A helical minibinder aimed at phage tail assembly chaperone G from Lactiplantibacillus faces a site of mixed chemistry. Small hydroxyl groups, amides and charges lie among a few hydrophobic side chains, partly on helices and partly on loops. The binder has to bury the nonpolar patches while finding partners for the polar groups it takes out of water. All structures and binding effects described here are computational predictions, with no experimental measurement behind them.

The target sequence is: MAETFKIKLRGADGKVKTFEQKFIPTQKMLDLIELQDKTSQGGYLLSDYRKDQVKFLADLFDDPAVTEEAILNGLNALDFNTVMNEMSQKVTGTEFLDPKVTLENQ

The starting binder, 72 residues long, is: NPKLSPKEEEEAVKDKVRFLVYEAGFPRRVVLRTVRKFMKENGISSDMKKPAVEMINEEGDRNEAREAARRQ

This is the structural model for those sequences.
């Protein structure tokens, strides 16, 4: 079962290093749902969400080198959305299906 | 929390829908769950339930078209 999740971070020395997280406990799935629910708050800005996404990603890794600062400085901004989408898919264990909603949906 | 007019409620819901669809990038089911929570927290009239569903589908369709165009 390929449950590994990988990211590439450029360090202060300019070298790119790959970090891998092999085990993702079910608690992280619940934490992601709670993060999504937090976006319901009035006054919750895009910048707030981006910071919370970075914090969640850092906390996902057991490797202490993967910190919020390391992500903010070393994750290529062009890859940010792709990385966060891949993270979400791995954490939830689901393929992304997006059918229309109705009044009967939850 | 001040009382909103029906037009102000509509704009508040639309703004939240657009944020969740375009900026947060959530699938429609997650957008709906989150918008319903937003509406409850802000005392938004239940008259907005059907318009909210319509907004989510409309904005979701628009976002899918934008994403398809980017991939060309």
């Amino acid at each position: 079962m390929a449950e590994t999740f990988k990211i590439k971070l450029r360090g202060a020395d300019g070298k790119v290093k790959t970090f891998e997280q092999k085990f993702i406990p079910t608690q992280k799935m619940l934490d992601l749902i709670e993060l999504q629910d937090k976006t319901s708050q009035g006054g919750y800005l895009l910048s707030d969400y981006r910071k919370d996404q970075v914090k969640f990603l850092a906390d996902l890794f057991d490797d202490p080198a993967v910190t919020e600062e390391a992500i903010l400085n070393g994750l290529n901004a062009l890859d940010f959305n792709t990385v966060m989408n891949e993270m979400s898919q791995k954490v939830t264990g689901t393929e992304f299906l997006d059918p229309k909603v109705t009044l009967e949906n939850q | 929390n001040p009382k909103l007019s029906p037009k102000e409620e509509e704009e508040a819901v639309k703004d939240k829908v657009r944020f969740l669809v375009y900026e947060a990038g959530f699938p429609r089911r997650v957008v709906l769950r989150t918008v319903r929570k937003f509406m409850k927290e802000n005392g938004i009239s239940s008259d907005m339930k059907k318009p909210a569903v319509e907004m989510i589908n409309e904005e979701g369709d628009r976002n899918e078209a934008r994403e398809a165009a980017r991939r060309q």

The binder's first helix and the following loop meet target T39, L46 and Y49. Its second helix runs past target Q36, D37 and S40 and, together with the third, contacts the target stretch from D98 to N105. Each variant is built on the best design so far, called the parent, and substitutions always refer to the binder.

The first variant, A24->L/F38->Y, alters an alanine lying against target Y49 and a phenylalanine resting on target S40. Its predicted effect on binding is favorable, and it becomes the parent. L24 reaches target T39 and L46 as well as Y49, whereas Y38 only grazes S40. Binder K16 also moves a backbone hydrogen bond from target Q41 to S40. Fuller nonpolar packing by the leucine is a plausible reason, although the substitutions are not tested separately.

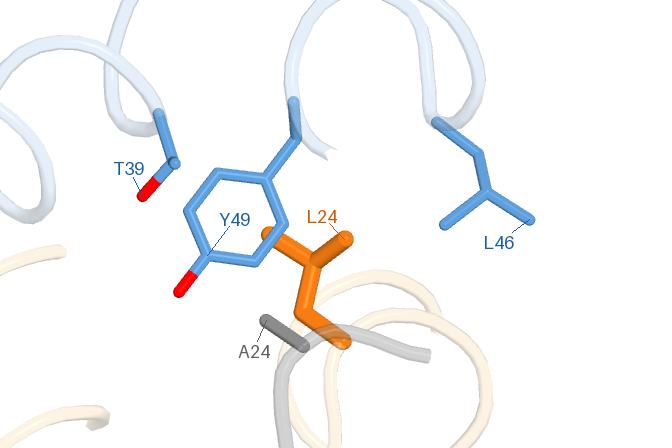
A24->L is shown with target T39, L46 and Y49, with the old side chain gray, the new one orange and target residues blue. In every panel, a dashed line is a polar contact in that particular model; the description keeps to bonds found in a majority of the models.

In L32->K/Y38->K, lysines replace a leucine packed against target V101 and N105 and the tyrosine at the edge of target S40. The prediction flags a large loss of affinity, and the parent stays. No reliable bound arrangement emerges. A charge beside a valine may be a poor substitute for hydrophobic contact, but the loss of the ring at position 38 could also be responsible.

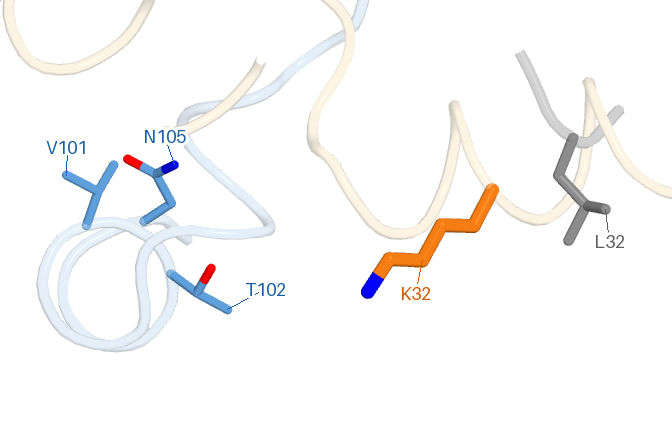
L32->K is shown with target V101, T102 and N105.

K16->T/N57->G changes two residues that hydrogen-bond to the target's main chain, K16 at target T39 and S40, and N57 at target V101. With both in place, the binder is predicted to bind far more loosely and is set aside. The complex cannot be modelled with confidence. Threonine probably lacks the reach of lysine, while glycine has no side chain to make the bond and tends to weaken a helix.

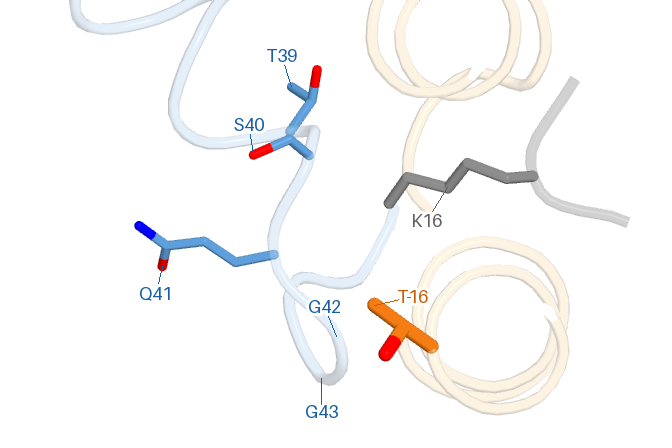
K16->T, overlaid on the parent's pose, is shown near target T39, S40 and Q41.

F19->I/D61->N involves the ring that covers target L46 and the aspartate that pairs with target K100. Against the parent, this variant is probably the weaker binder, and it is not kept. Neither new residue holds a steady contact with the target. Isoleucine is shorter than phenylalanine and asparagine is uncharged, so lost packing, the lost salt bridge or both may explain the decline.

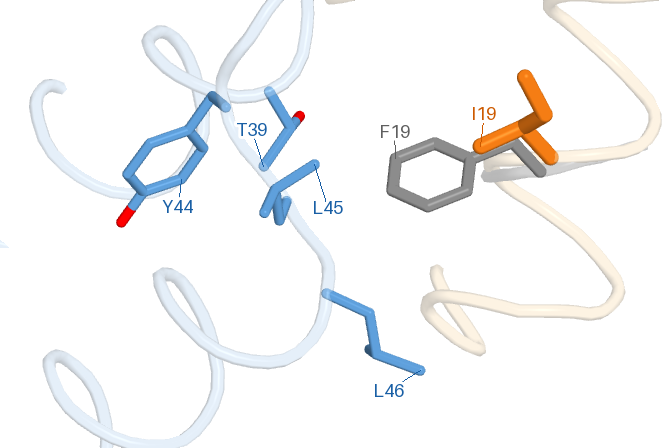
F19->I is shown with target T39, Y44, L45 and L46.

L24->V/F26->H acts on the leucine spanning target T39, L46 and Y49 and on the loop phenylalanine set against target Q36, T39 and Y49. The pair improves predicted binding and is carried forward. V24 retains Y49 and makes a backbone hydrogen bond to target R50. H26 still lies against Q36 and Y49 but now hydrogen-bonds to T39, against which binder L20 and T34 also settle. A compact polar ring may suit this partly polar surface, and the smaller valine may leave its neighbors room to close in.

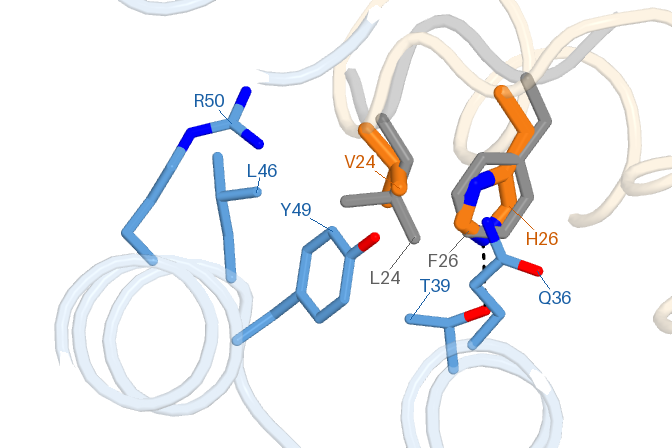
L24->V/F26->H is shown with target Q36, T39, L46, Y49 and R50.

In the parent, L20 touches target T39, K37 lies along target D37 and S40, and Y38 skims S40. For L20->I/K37->D/Y38->L, the computed verdict is strongly unfavorable, and the parent is retained. The variant has no dependable pose. An aspartate facing target D37 would be expected to repel it, although the two hydrophobic replacements cannot be cleared of a share in the loss.

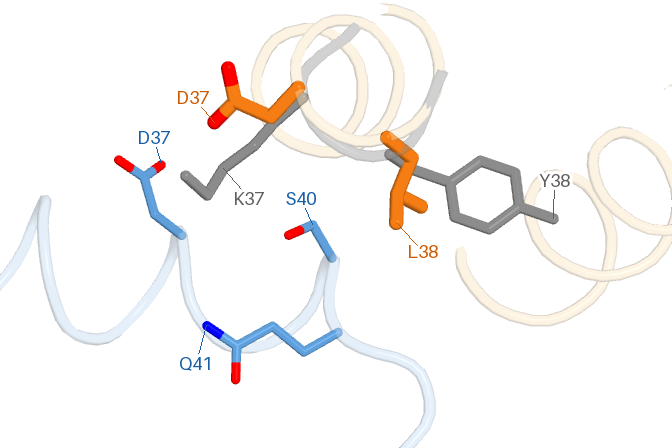
K37->D/Y38->L, overlaid on the parent's pose, is shown with target D37, S40 and Q41.

T34->H/R36->L replaces a threonine resting on target T39 and S40 and an arginine bonded to the backbone of target L103 and N105. The calculation points to a large drop in affinity, so neither substitution is kept. H34 forms hydrogen bonds to target T39 and the backbone of Q36, but L36 merely brushes target Q106, and binder K16 loses its hold on T39 and S40. The new bonds apparently fail to repay those lost, and the bulkier histidine may be what displaces the lysine.

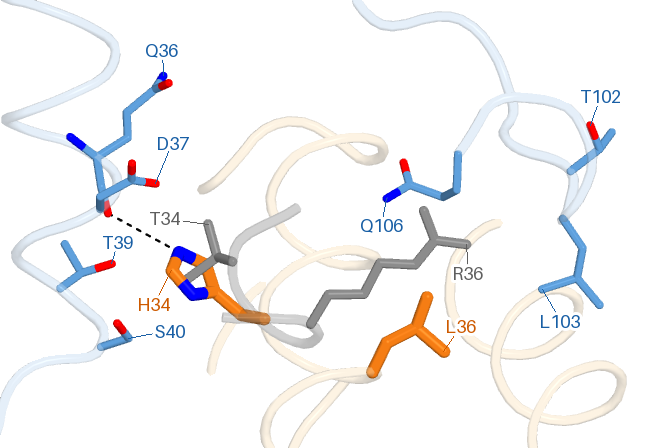
T34->H/R36->L is shown with target Q36, T39, S40, L103 and Q106.

H26->N/K37->R exchanges the histidine among target Q36, T39 and Y49 and the lysine beside target D37 and S40. The resulting binder is expected to hold the target more loosely and is dropped. R37 gains a salt bridge to D37, but N26 makes only marginal contact with T39 and Y49. The likelier cost is at position 26, where a small amide offers polarity without the packing surface of a ring.

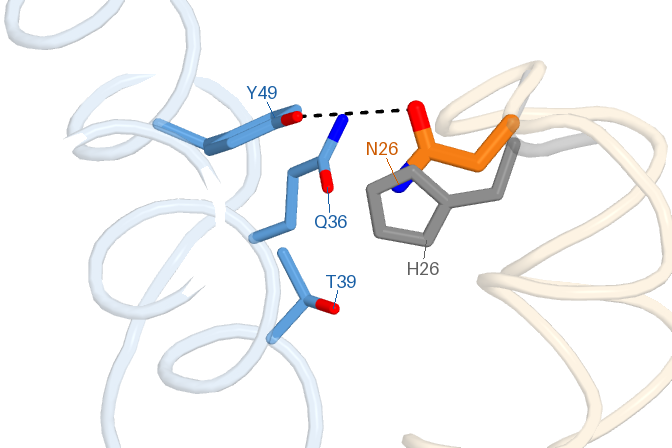
H26->N is shown with target Q36, T39 and Y49.

K16->R/G25->E/T34->V alters the lysine bonded to the backbone of target T39 and S40, a loop glycine just within reach of target N85, and the threonine on T39 and S40. This variant is probably a stronger binder than the parent, which it replaces. R16 keeps the bond to T39 alone, E25 adds a hydrogen bond to target N81, and V34 preserves the threonine's packing. The new polar contact and a similarly shaped but more hydrophobic residue at position 34 could both help, though their shares are unresolved.

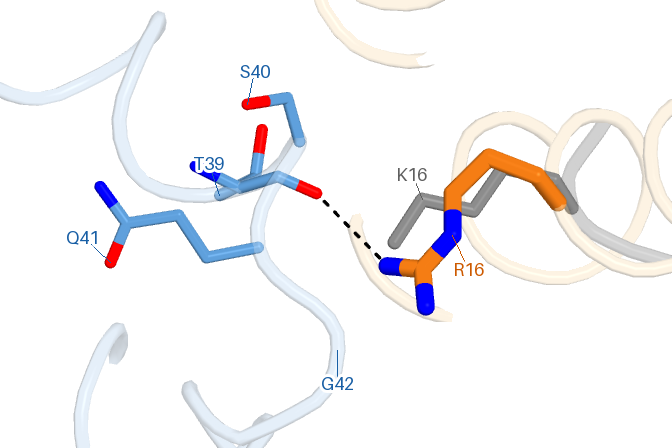
K16->R is shown with target T39, S40, Q41 and G42.

F19->Y/P27->G modifies the ring on target L46 and a proline that hardly meets target D98. It leaves predicted binding about where it was, and the parent stands. Y19 hydrogen-bonds to the backbone of L46, G27 remains peripheral, and binder E25 gains a salt bridge to target R50. These polar gains may be offset by the cost of shedding water or by a more flexible loop.

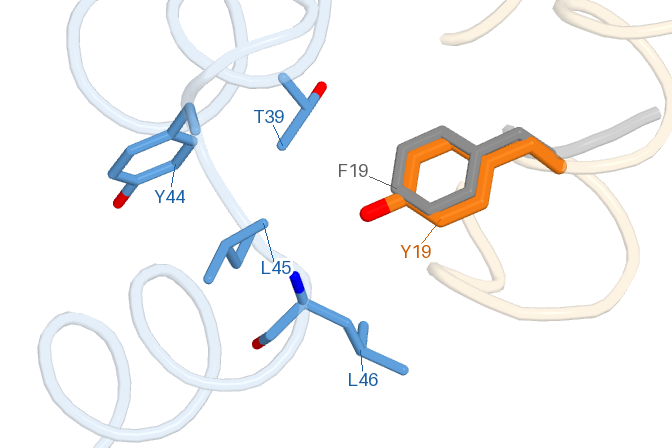
F19->Y is shown with target T39, Y44, L45 and L46.

F19->A/Y38->L removes the aromatic rings next to target L46 and S40. The computed effect on binding is sharply unfavorable, and the variant is discarded. No convincing complex is obtained. Alanine would leave L46 uncovered, in keeping with the decline seen alongside isoleucine, but Y38->L has also appeared in an earlier large loss.

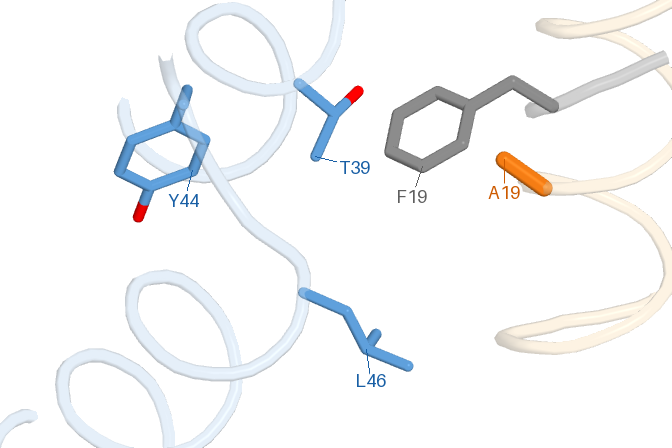
F19->A is shown with target T39, Y44 and L46.

V24->L/L32->K/K50->E changes residues that lie against target Y49, target V101 and N105, and target L103, respectively. A large affinity loss is predicted, and the parent is unchanged. The binder shifts on the target, and although L24 recovers T39 and L46, neither K32 nor E50 keeps a stable contact. Binder R28 also loses its salt bridge to target D98. Since leucine at position 24 was accommodated before, suspicion falls on the charges introduced near V101 and L103.

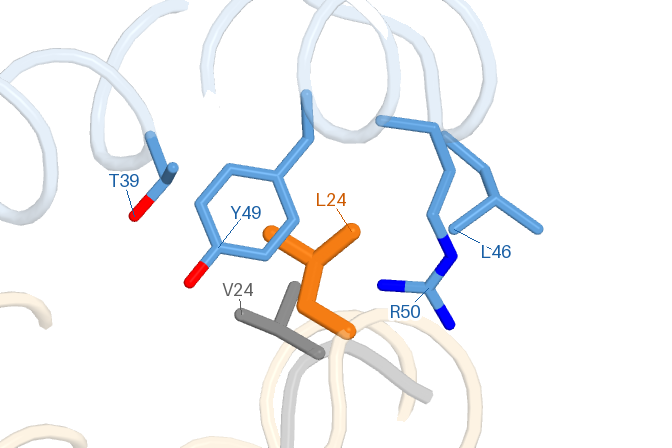
V24->L is shown with target T39, L46, Y49 and R50.

H26->L/P27->F/Y38->T replaces the histidine bonded to target T39, along with the proline and tyrosine that lightly touch target D98 and S40. So altered, the binder is predicted to bind much less tightly and is not retained. Its placement on the target is uncertain. Leucine cannot reproduce the histidine's hydrogen bond, and a large ring in place of proline may reshape the loop.

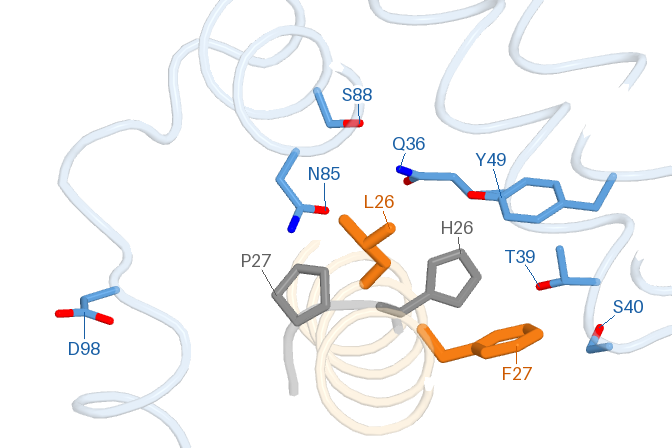
H26->L/P27->F is shown with target Q36, T39, Y49 and D98.

R28->M/Y38->F/E41->I takes away the arginine paired with target D98, the tyrosine hydroxyl near target S40, and the glutamate hydrogen-bonded to S40. The variant is probably a far weaker binder than the parent and is rejected. It yields no trustworthy pose. The starting design docks with F38, so the polar partners lost at positions 28 and 41 are the more natural explanation.

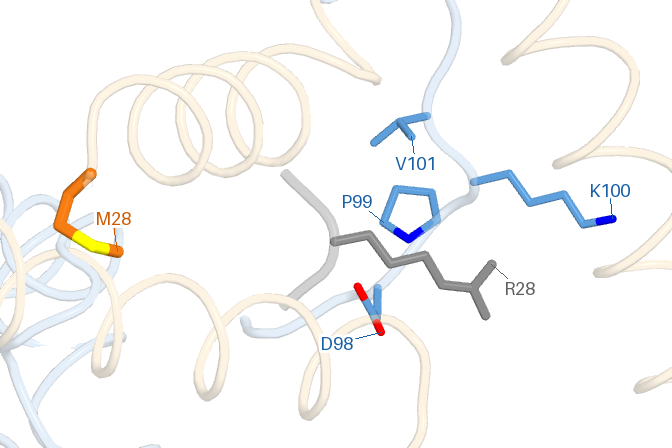
R28->M, overlaid on the parent's pose, is shown with target D98, P99, K100 and V101.

R16->Y/K37->E substitutes the basic residues at the backbone of target T39 and beside target D37 and S40. The pair severely impairs predicted binding, leaving the parent in place. Y16 keeps the T39 bond and rests on S40, but E37 no longer contacts D37, while binder L20 and E41 lose T39 and S40, respectively. As with aspartate at position 37, repulsion from target D37 is a likely contributor.

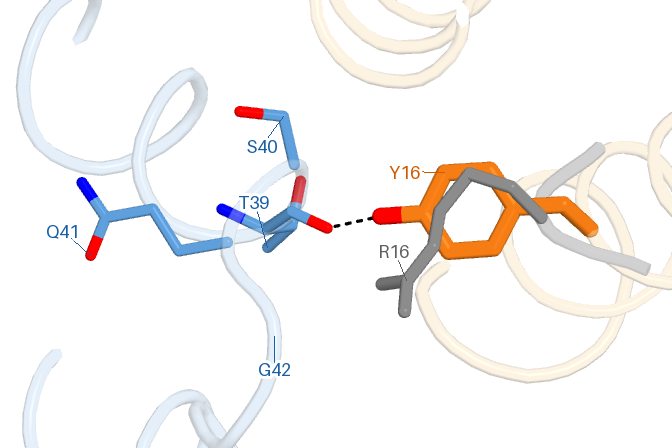
R16->Y is shown with target T39, S40, Q41 and G42.

H26->Y/V53->Q enlarges both the ring among target Q36, T39 and Y49 and the valine nestled against target V101, T102 and L103. The predicted effect is unfavorable, and the variant is not adopted. Y26 hydrogen-bonds to T39, Y49 and the backbone of Q36, and Q53 adds a bond to the backbone of L103. However, binder V30, L32 and K50 lose packing against target Q36, N105 and L103, respectively. The larger side chains may win their bonds by holding the surrounding surfaces apart.

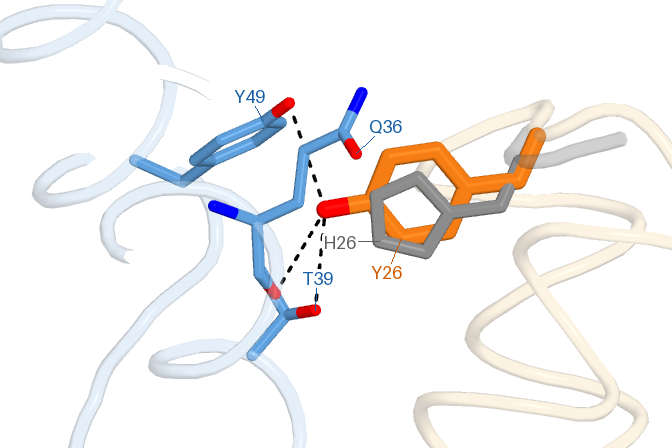
H26->Y is shown with target Q36, T39 and Y49.

The best design overall carries K16->R/A24->V/G25->E/F26->H/T34->V/F38->Y relative to the start. It is predicted to bind far better than the starting binder, with a confidently modelled interface.

Its sequence is: NPKLSPKEEEEAVKDRVRFLVYEVEHPRRVVLRVVRKYMKENGISSDMKKPAVEMINEEGDRNEAREAARRQ

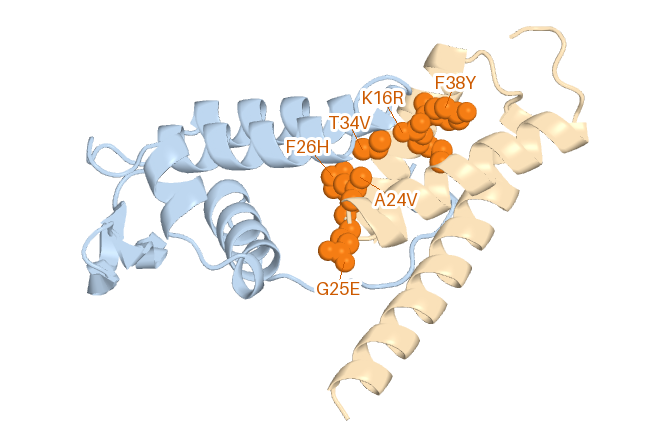
The final complex is shown with the target pale blue, the binder pale orange and the side chains that differ from the start as orange spheres.

Because substitutions always arrive together, the preferences at individual positions remain inferences. Around target T39, L46 and Y49, the predictions favor an aromatic ring at binder position 19, a modest hydrophobic residue at 24 and histidine at 26, which both packs and hydrogen-bonds. They also favor a long basic residue at 16 to reach the target backbone, glutamate at 25 toward target N81, and a compact side chain at 34. Beside target D37, binder R33 and K37 supply complementary charge, while E41 bonds to target S40. Along the target stretch from D98 to N105, the favored arrangement is nonpolar packing from binder L32, V53 and I56, a backbone bond from N57, and salt bridges from R28 to target D98 and from D61 to target K100.

The predictions argue against an acid at position 37, a charge at 32, a smaller side chain at 19, and added hydrogen bonds that cost neighboring contacts. Binder Y38 is also best left alone, since every variant that replaces it fares far worse, although none replaces it in isolation and its slight contact with the target does not explain the pattern.